Point mutations in a minibinder against a flavodoxin domain-containing protein

The starting design was a helical minibinder of 92 residues, modelled with its second helix lying across a flavodoxin domain-containing protein from Eubacteriales and its first helix touching alongside. All structures and outcomes were computational predictions, not measurements.

Target sequence: MKENIMKSIILYGSKYGTTKQYAEEFSRRTGIKVHSYTEVKNLSEYDTVIYFGSLYAGGVTGLPKTAKRLAGDGTQRLVIITVGLASPADKANADHIKESIRKQIPADIFQKADIMHLRGGIDYQKLHVTHRLMMKLFYNQLKKQPEQARSAETQAIIDTYNQTVNFVDFDSLTPVAELLHLL

Starting binder sequence: DEEYLSKEELLEIVKILFKIFMKGVDKIAEKTGDDDLRNLLFFVVWELLEEILDLIEEDEDDDDDDDTEYSVEKVIEIVKKHLKKMAKYIQQ

Structure prediction before any mutation:
């Protein structure tokens, strides 16, 4: 068979569920298989890698490691979909997230990547004890920043600490599918 | 020979490692005035903690925590890996 079938994979980096929820819903809509980024060590067979990553600590969970697993010859498409607590509709927030990504992956990969931002949630009552510890340490560190120096994501983490919030909206996946010509 | 940690001991070591590494990150940021470097190093500390704590989450799929022990050698390996990453960023 000689058809040119674009081989795609969905990966996610998160343990608390809203990033995973987005990735699994996108898999359901598109038929593309979904895995945790920890489960796939070699990405060279895929033409397109669709990465859903949680925003933490000024970075995207699992993104540097996933970028290193690309073939590195410029033949692959990387689509990065962040999931954060602050609204992605705020242009300053979106620009800050994009700048964080630029610093975390090779410039040649960043320049070719498509980047989209979704809004997720967190439920501290459902967090595994390990992630709850990490969020406590993170919260205590972030509160040290003067209020006027805080990014929108930093302020959102502080404002939502120890609460249940859910901004998940699966309709926000429609532009992602349109970008990939999958609907 | 190999030494082992309880879950409680591992969680306490994580807190200690966070304090030590963040003190170092803050000092480097103050000395250099480089906010980009600070953010990269802070994210490396996040990755360090996450990888250590993943050891606990993998074992809890079995739901029997009483006998679970965590290799000190594995924890040291993880710490060394991330120290090398931090050194790389500092040298750039």
């Amino acid at each position: 068979m000689k058809e040119n079938i674009m081989k795609s994979i969905i990966l996610y980096g998160s343990k608390y569920g809203t990033t995973k929820q987005y990735a699994e819903e996108f898999s359901r809509r598109t038929g593309i298989k979904v895995h945790s980024y920890t489960e796939v060590k070699n990405l060279s067979e895929y033409d397109t890698v669709i990465y859903f990553g949680s925003l933490y600590a000024g970075g995207v969970t699992g993104l540097p490691k996933t970028a290193k697993r690309l073939a590195g010859d410029g033949t692959q498409r990387l689509v990065i979909i962040t999931v954060g607590l602050a609204s992605p509709a705020d242009k300053a927030n979106a620009d800050h997230i994009k700048e964080s990504i630029r610093k975390q992956i090779p410039a040649d990969i960043f320049q070719k990547a498509d980047i989209m931002h979704l809004r997720g949630g967190i439920d501290y009552q459902k967090l595994h004890v390990t992630h709850r510890l990490m969020m406590k340490l993170f919260y205590n560190q972030l509160k040290k920043q003067p209020e006027q120096a805080r990014s929108a994501e930093t302020q959102a983490i502080i404002d939502t600490y120890n609460q249940t919030v859910n901004f998940v909206d699966f309709d926000s996946l429609t532009p992602v599918a349109e970008l990939l010509h999958l609907l | 020979d190999e030494e082992y940690l309880s879950k409680e001991e591992l969680l306490e070591i994580v807190k200690i490692l966070f304090k030590i590494f963040m003190k170092g990150v803050d000092k480097i940021a103050e000395k250099t005035g480089d906010d980009d470097l600070r953010n990269l190093l802070f994210f490396v500390v996040w990755e360090l903690l996450e990888e250590i704590l993943d050891l606990i989450e993998e074992d809890e799929d079995d739901d029997d925590d009483d006998d679970t022990e965590y290799s000190v050698e594995k924890v040291i390996e993880i710490v060394k890996k991330h120290l090398k990453k931090m050194a790389k960023y500092i040298q750039q």

In the middle of binder helix 2, F42, F43 and W46 met the target's Y56–T61 segment and the helix bearing M134 and F138. Acidic binder residues toward either end paired with target K103 and K15. From helix 1, F18 rested against target L137 and Q141. Each step was made on the best design so far, the incumbent, and compared with it.

Step 1, E47→D, shortened a helix 2 glutamate that had no consistent target contact. The design ranked worse. D47 only grazed target Y37 and K65, and binder E57 stopped packing against target H128. The contacts at position 47 did not explain the decline.

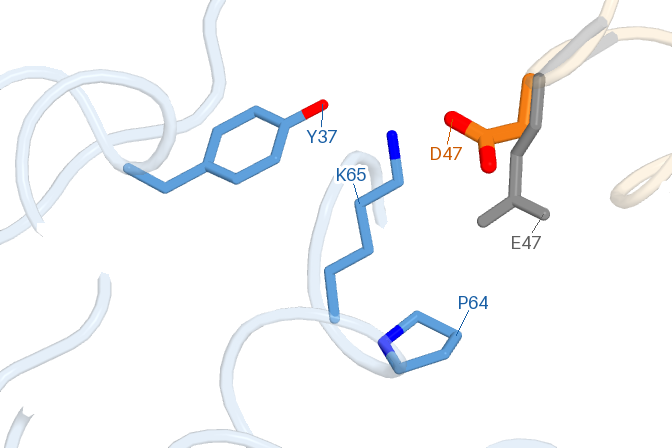
E47→D with target Y37, P64 and K65, showing the old side chain in gray, the new one in orange and target residues in blue. Here and below, any dashes link polar atoms that lie close in one sampled model; the description keeps to bonds found in a majority of the models.

In step 2, L40→F replaced a helix 2 leucine that lay against target K103 and Q104. This ranked worse than the incumbent. F40 held neither contact, although binder L49 gained one with target F138. The rigid ring probably fitted less well than leucine along those two side chains.

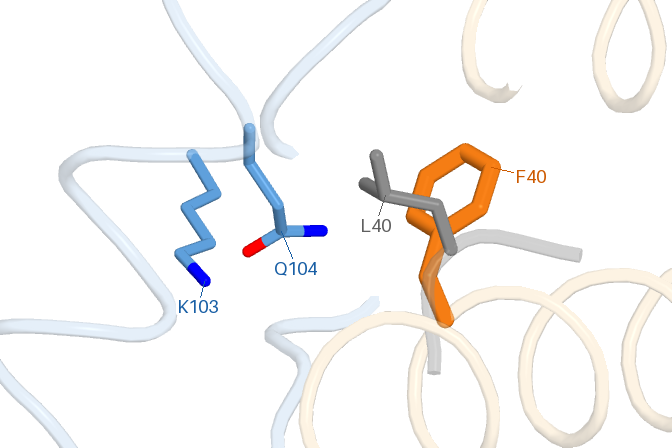
L40→F with target K103 and Q104.

Step 3 made K15→N in binder helix 1, where the lysine leaned on target L133. The result was a worse ranking. N15 merely brushed target L133 and L137, while binder L40 and F43 lost contact with target K103 and V60, respectively. Asparagine likely lacked the hydrocarbon length to cover L133, and relief of a like-charge pairing between binder K81 and target K65 did not compensate.

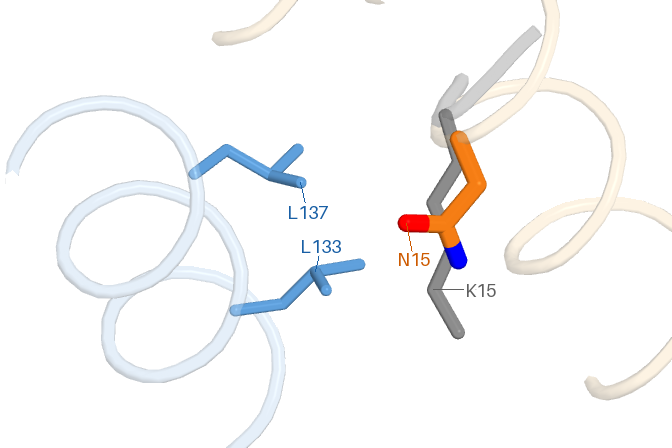
Binder K15→N beside target L133 and L137.

Step 4, R38→G, removed a helix 2 side chain in glancing contact with target Q145. The variant ranked worse, and G38 made no lasting contact. Little direct contact was lost, so glycine's tendency to destabilize helices may have been responsible.

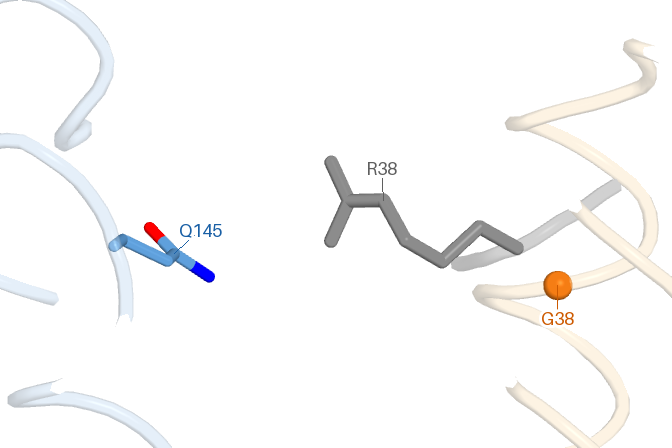
R38→G near target Q145.

Step 5 introduced D54→Y at a helix 2 aspartate that formed a salt bridge with target K15. It ranked worse. The tyrosine found no stable partner, and the hydrogen bond from binder E60 to target H128 also disappeared. A useful charge pair had apparently been given up for nothing.

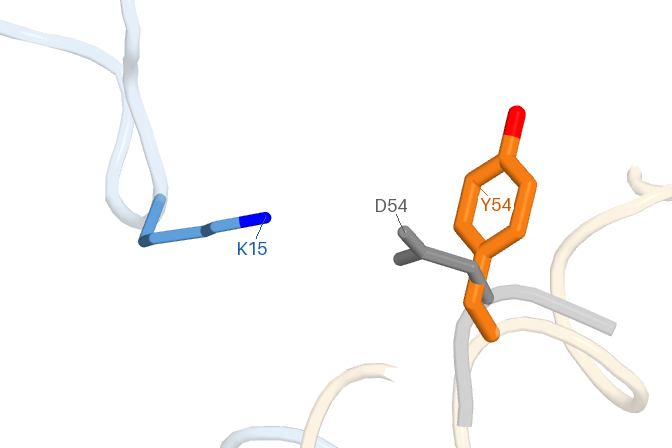
D54→Y with target K15.

In step 6, W46→V changed the central helix 2 residue, which touched target Y56, M134, M135 and F138. The ranking worsened. V46 reached only target Y56 and A57. Binder E50 engaged target Y56 and took over the salt bridge to target K15 from D54. Valine was probably too small to span the gap between Y56 and the target's hydrophobic helix face.

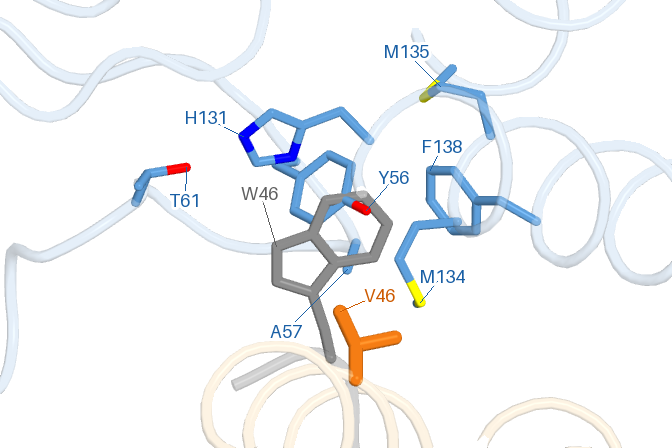
W46→V among target Y56, A57, T61, H131, M134, M135 and F138.

Step 7, N39→D, placed a charge on a helix 2 residue that had only skimmed target A57. This design ranked better and became the incumbent. D39 formed a hydrogen bond with target H96, binder R38 bonded to the backbone of target A149, and W46 added packing against target H131. The carboxylate, a good acceptor for histidine, plausibly anchored this end of the helix.

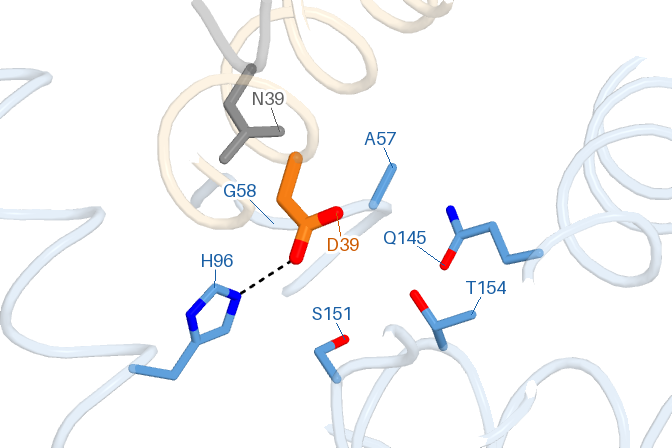
N39→D with target A57, G58, H96, Q145, S151 and T154.

With D39 carried forward, step 8 made F43→D in helix 2, where the ring covered target G59, V60, T61 and Q104. The ranking was essentially unchanged, and F43 stayed. D43 touched target Y56 and A57 and hydrogen-bonded to the backbone of A57, G58 and G59. Nearby packing shifted, and binder D54 lost its salt bridge. Bonds to the loop backbone may have roughly repaid what was lost.

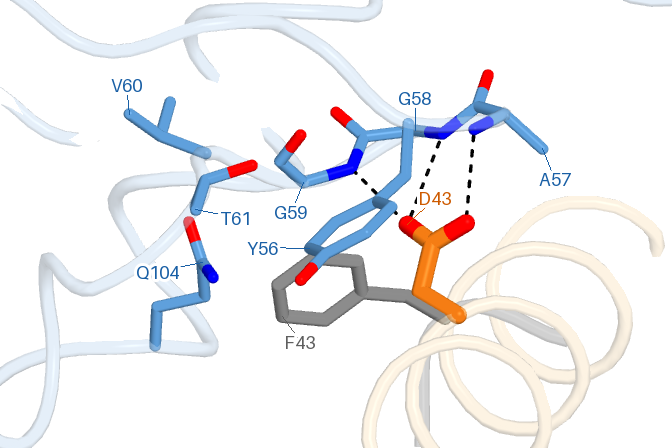
F43→D against target Y56 through T61 and Q104.

Step 9, F42→M, replaced a helix 2 ring that contacted target L142 in the incumbent. The variant ranked better, so M42 was carried forward with D39. Methionine kept the L142 contact and also reached target A57. Its flexible chain seemingly fitted between the target's helix and loop more easily than the ring had.

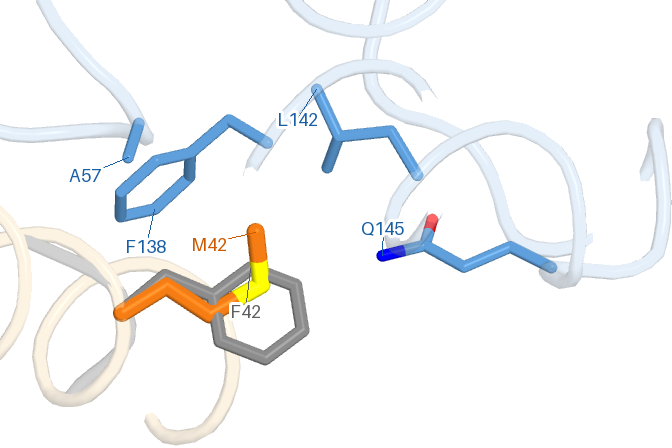
F42→M with target A57, F138, L142 and Q145.

In step 10, L11→F enlarged a helix 1 residue that scarcely reached target L133. It ranked level with the incumbent and was not kept. F11 settled against target T130 and L133, but binder D36 came close to the likewise negative target E99. The effects may have cancelled, or extra packing at this edge may have mattered little.

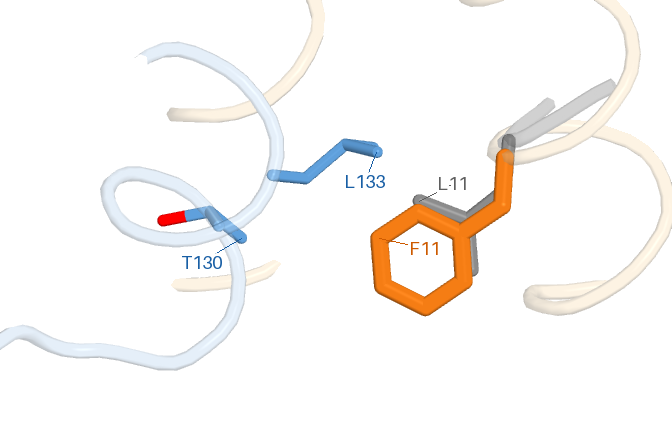
L11→F beside target T130 and L133.

Step 11 made L53→N in helix 2, where leucine sat against target T130 and M134. The design ranked worse. N53 hydrogen-bonded to T130 and still touched M134, but binder D39, M42 and V45 lost packing with target H96, A57 and F138, respectively. A polar amide probably suited the methionine surface less well and disturbed the seating of the helix.

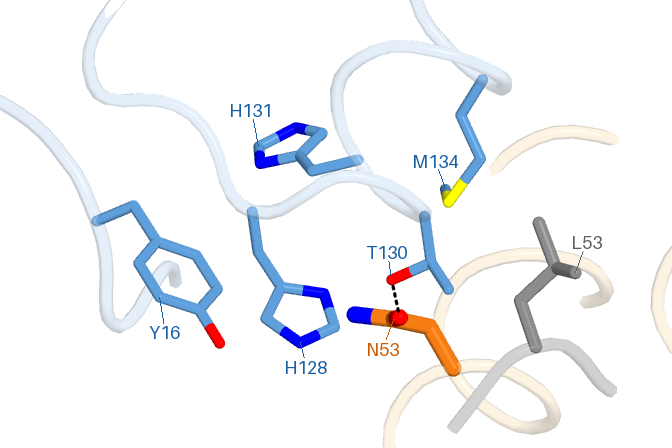
L53→N with target Y16, H128, T130, H131 and M134.

Step 12, F18→V, shrank the helix 1 residue lying on target L137, F138 and Q141. This ranked far worse. V18 retained only L137, and binder D26 lost its hydrogen bond to target Q141. The ring's reach was likely needed to hold helix 1 against this surface.

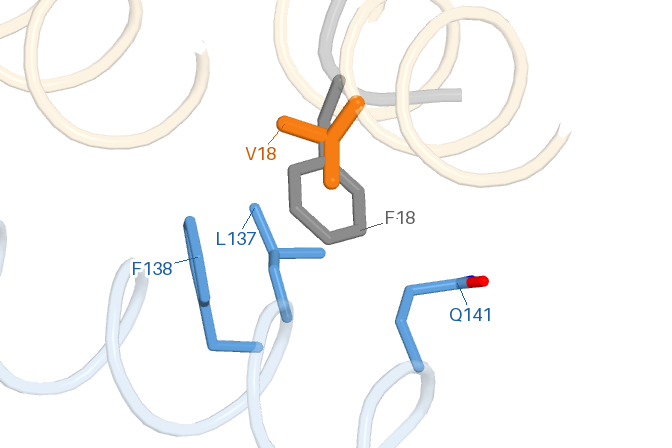
F18→V with target L137, F138 and Q141.

In step 13, F18→Y added a hydroxyl to the same ring, in contact with target L137, F138 and Q141. A worse ranking followed. Y18 kept L137 and F138 and hydrogen-bonded to the L137 backbone, but no longer touched Q141. Binder D39, M42 and L49 also lost packing. Accommodating the hydroxyl may have shifted the binder at a cost greater than the bond's value.

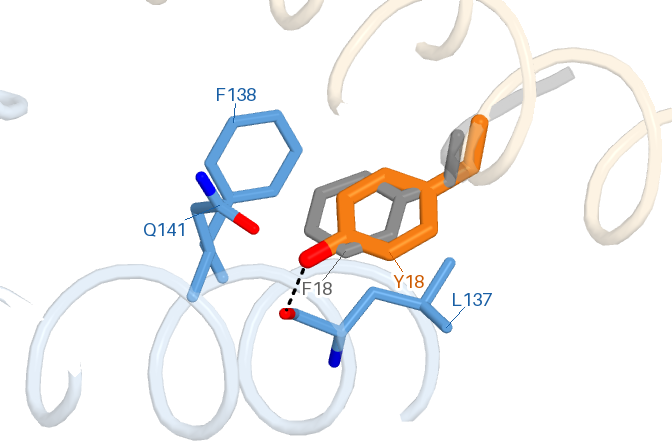
F18→Y with target L137, F138 and Q141.

Step 14, E57→D, shortened a helix 2 glutamate that paired with target K15 and hydrogen-bonded to H128 and T130. The design ranked about the same, and E57 was retained. D57 gave up target K15 and H128, kept T130 and gained a hydrogen bond to Y16. This polar patch appeared to offer partners for an acid of either length.

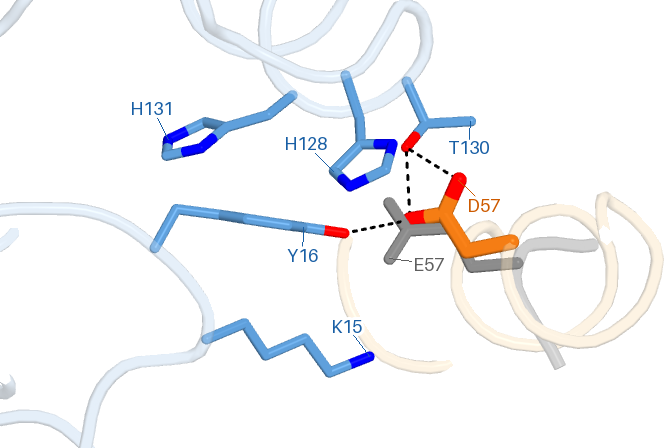
E57→D among target K15, Y16, H128, T130 and H131.

Step 15 introduced F43→Y at the helix 2 ring, which now rested on target Y56, A57, G59, V60 and T61. The ranking hardly moved, leaving the incumbent in place. Y43 kept target G59 through T61, exchanged Y56 and A57 for Q104, and hydrogen-bonded to the V60 backbone. As with aspartate, backbone bonding seemed to balance lost packing.

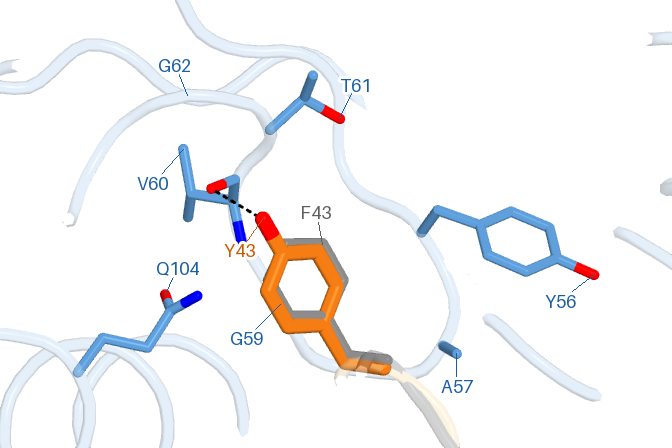
F43→Y with target Y56, A57, G59 through G62 and Q104.

In step 16, W46→Y replaced the helix 2 tryptophan that contacted target Y56, H131, M134, M135 and F138. It ranked on a par with the incumbent and was not adopted. Y46 lost H131 and M135, preserved the other contacts and hydrogen-bonded to target Y16. Unlike valine, it still spanned from Y56 to M134 and F138, which probably explained the tolerance.

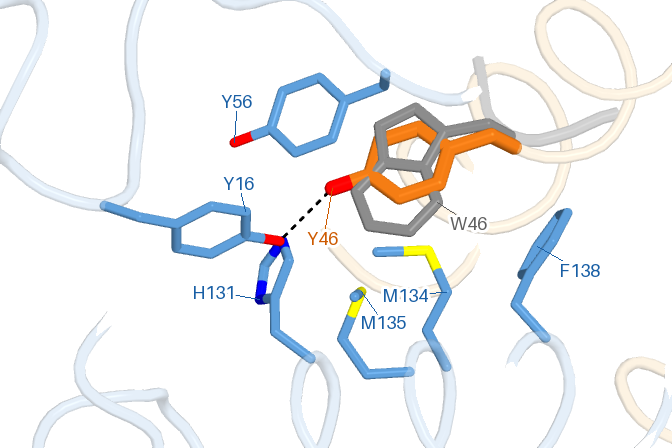
W46→Y among target Y16, Y56, H131, M134, M135 and F138.

The best design overall carried N39→D/F42→M. It ranked far better than the starting design, and its interface was predicted with confidence.

Final binder sequence: DEEYLSKEELLEIVKILFKIFMKGVDKIAEKTGDDDLRDLLMFVVWELLEEILDLIEEDEDDDDDDDTEYSVEKVIEIVKKHLKKMAKYIQQ

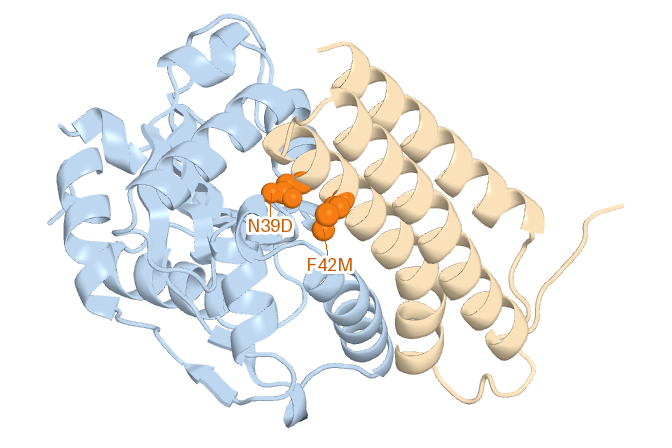
The final complex, with the target in pale blue, the binder in pale orange and the N39→D/F42→M side chains as orange spheres.

The predictions favored a binder that covered the target's M134, L137 and F138 surface with hydrophobic side chains. Binder position 18 did best with phenylalanine, position 46 with a large aromatic (tryptophan or tyrosine), and position 53 with leucine rather than asparagine. Methionine was preferred to phenylalanine at 42, between target A57 and L142, as was leucine at 40, against target K103 and Q104. Position 43 was more permissive, since the target's glycine-rich loop accepted either ring packing or backbone hydrogen bonds.

Around this core, the predictions favored acids facing target histidine and lysine: aspartate at binder position 39 for H96 and at 54 for K15, with either acid serving at 57. They disfavored valine at 46 and especially at 18, glycine at 38, and the shorter side chains tried at binder positions 15 and 47. New hydrogen bonds that came at the expense of hydrophobic packing brought no gain in predicted binding.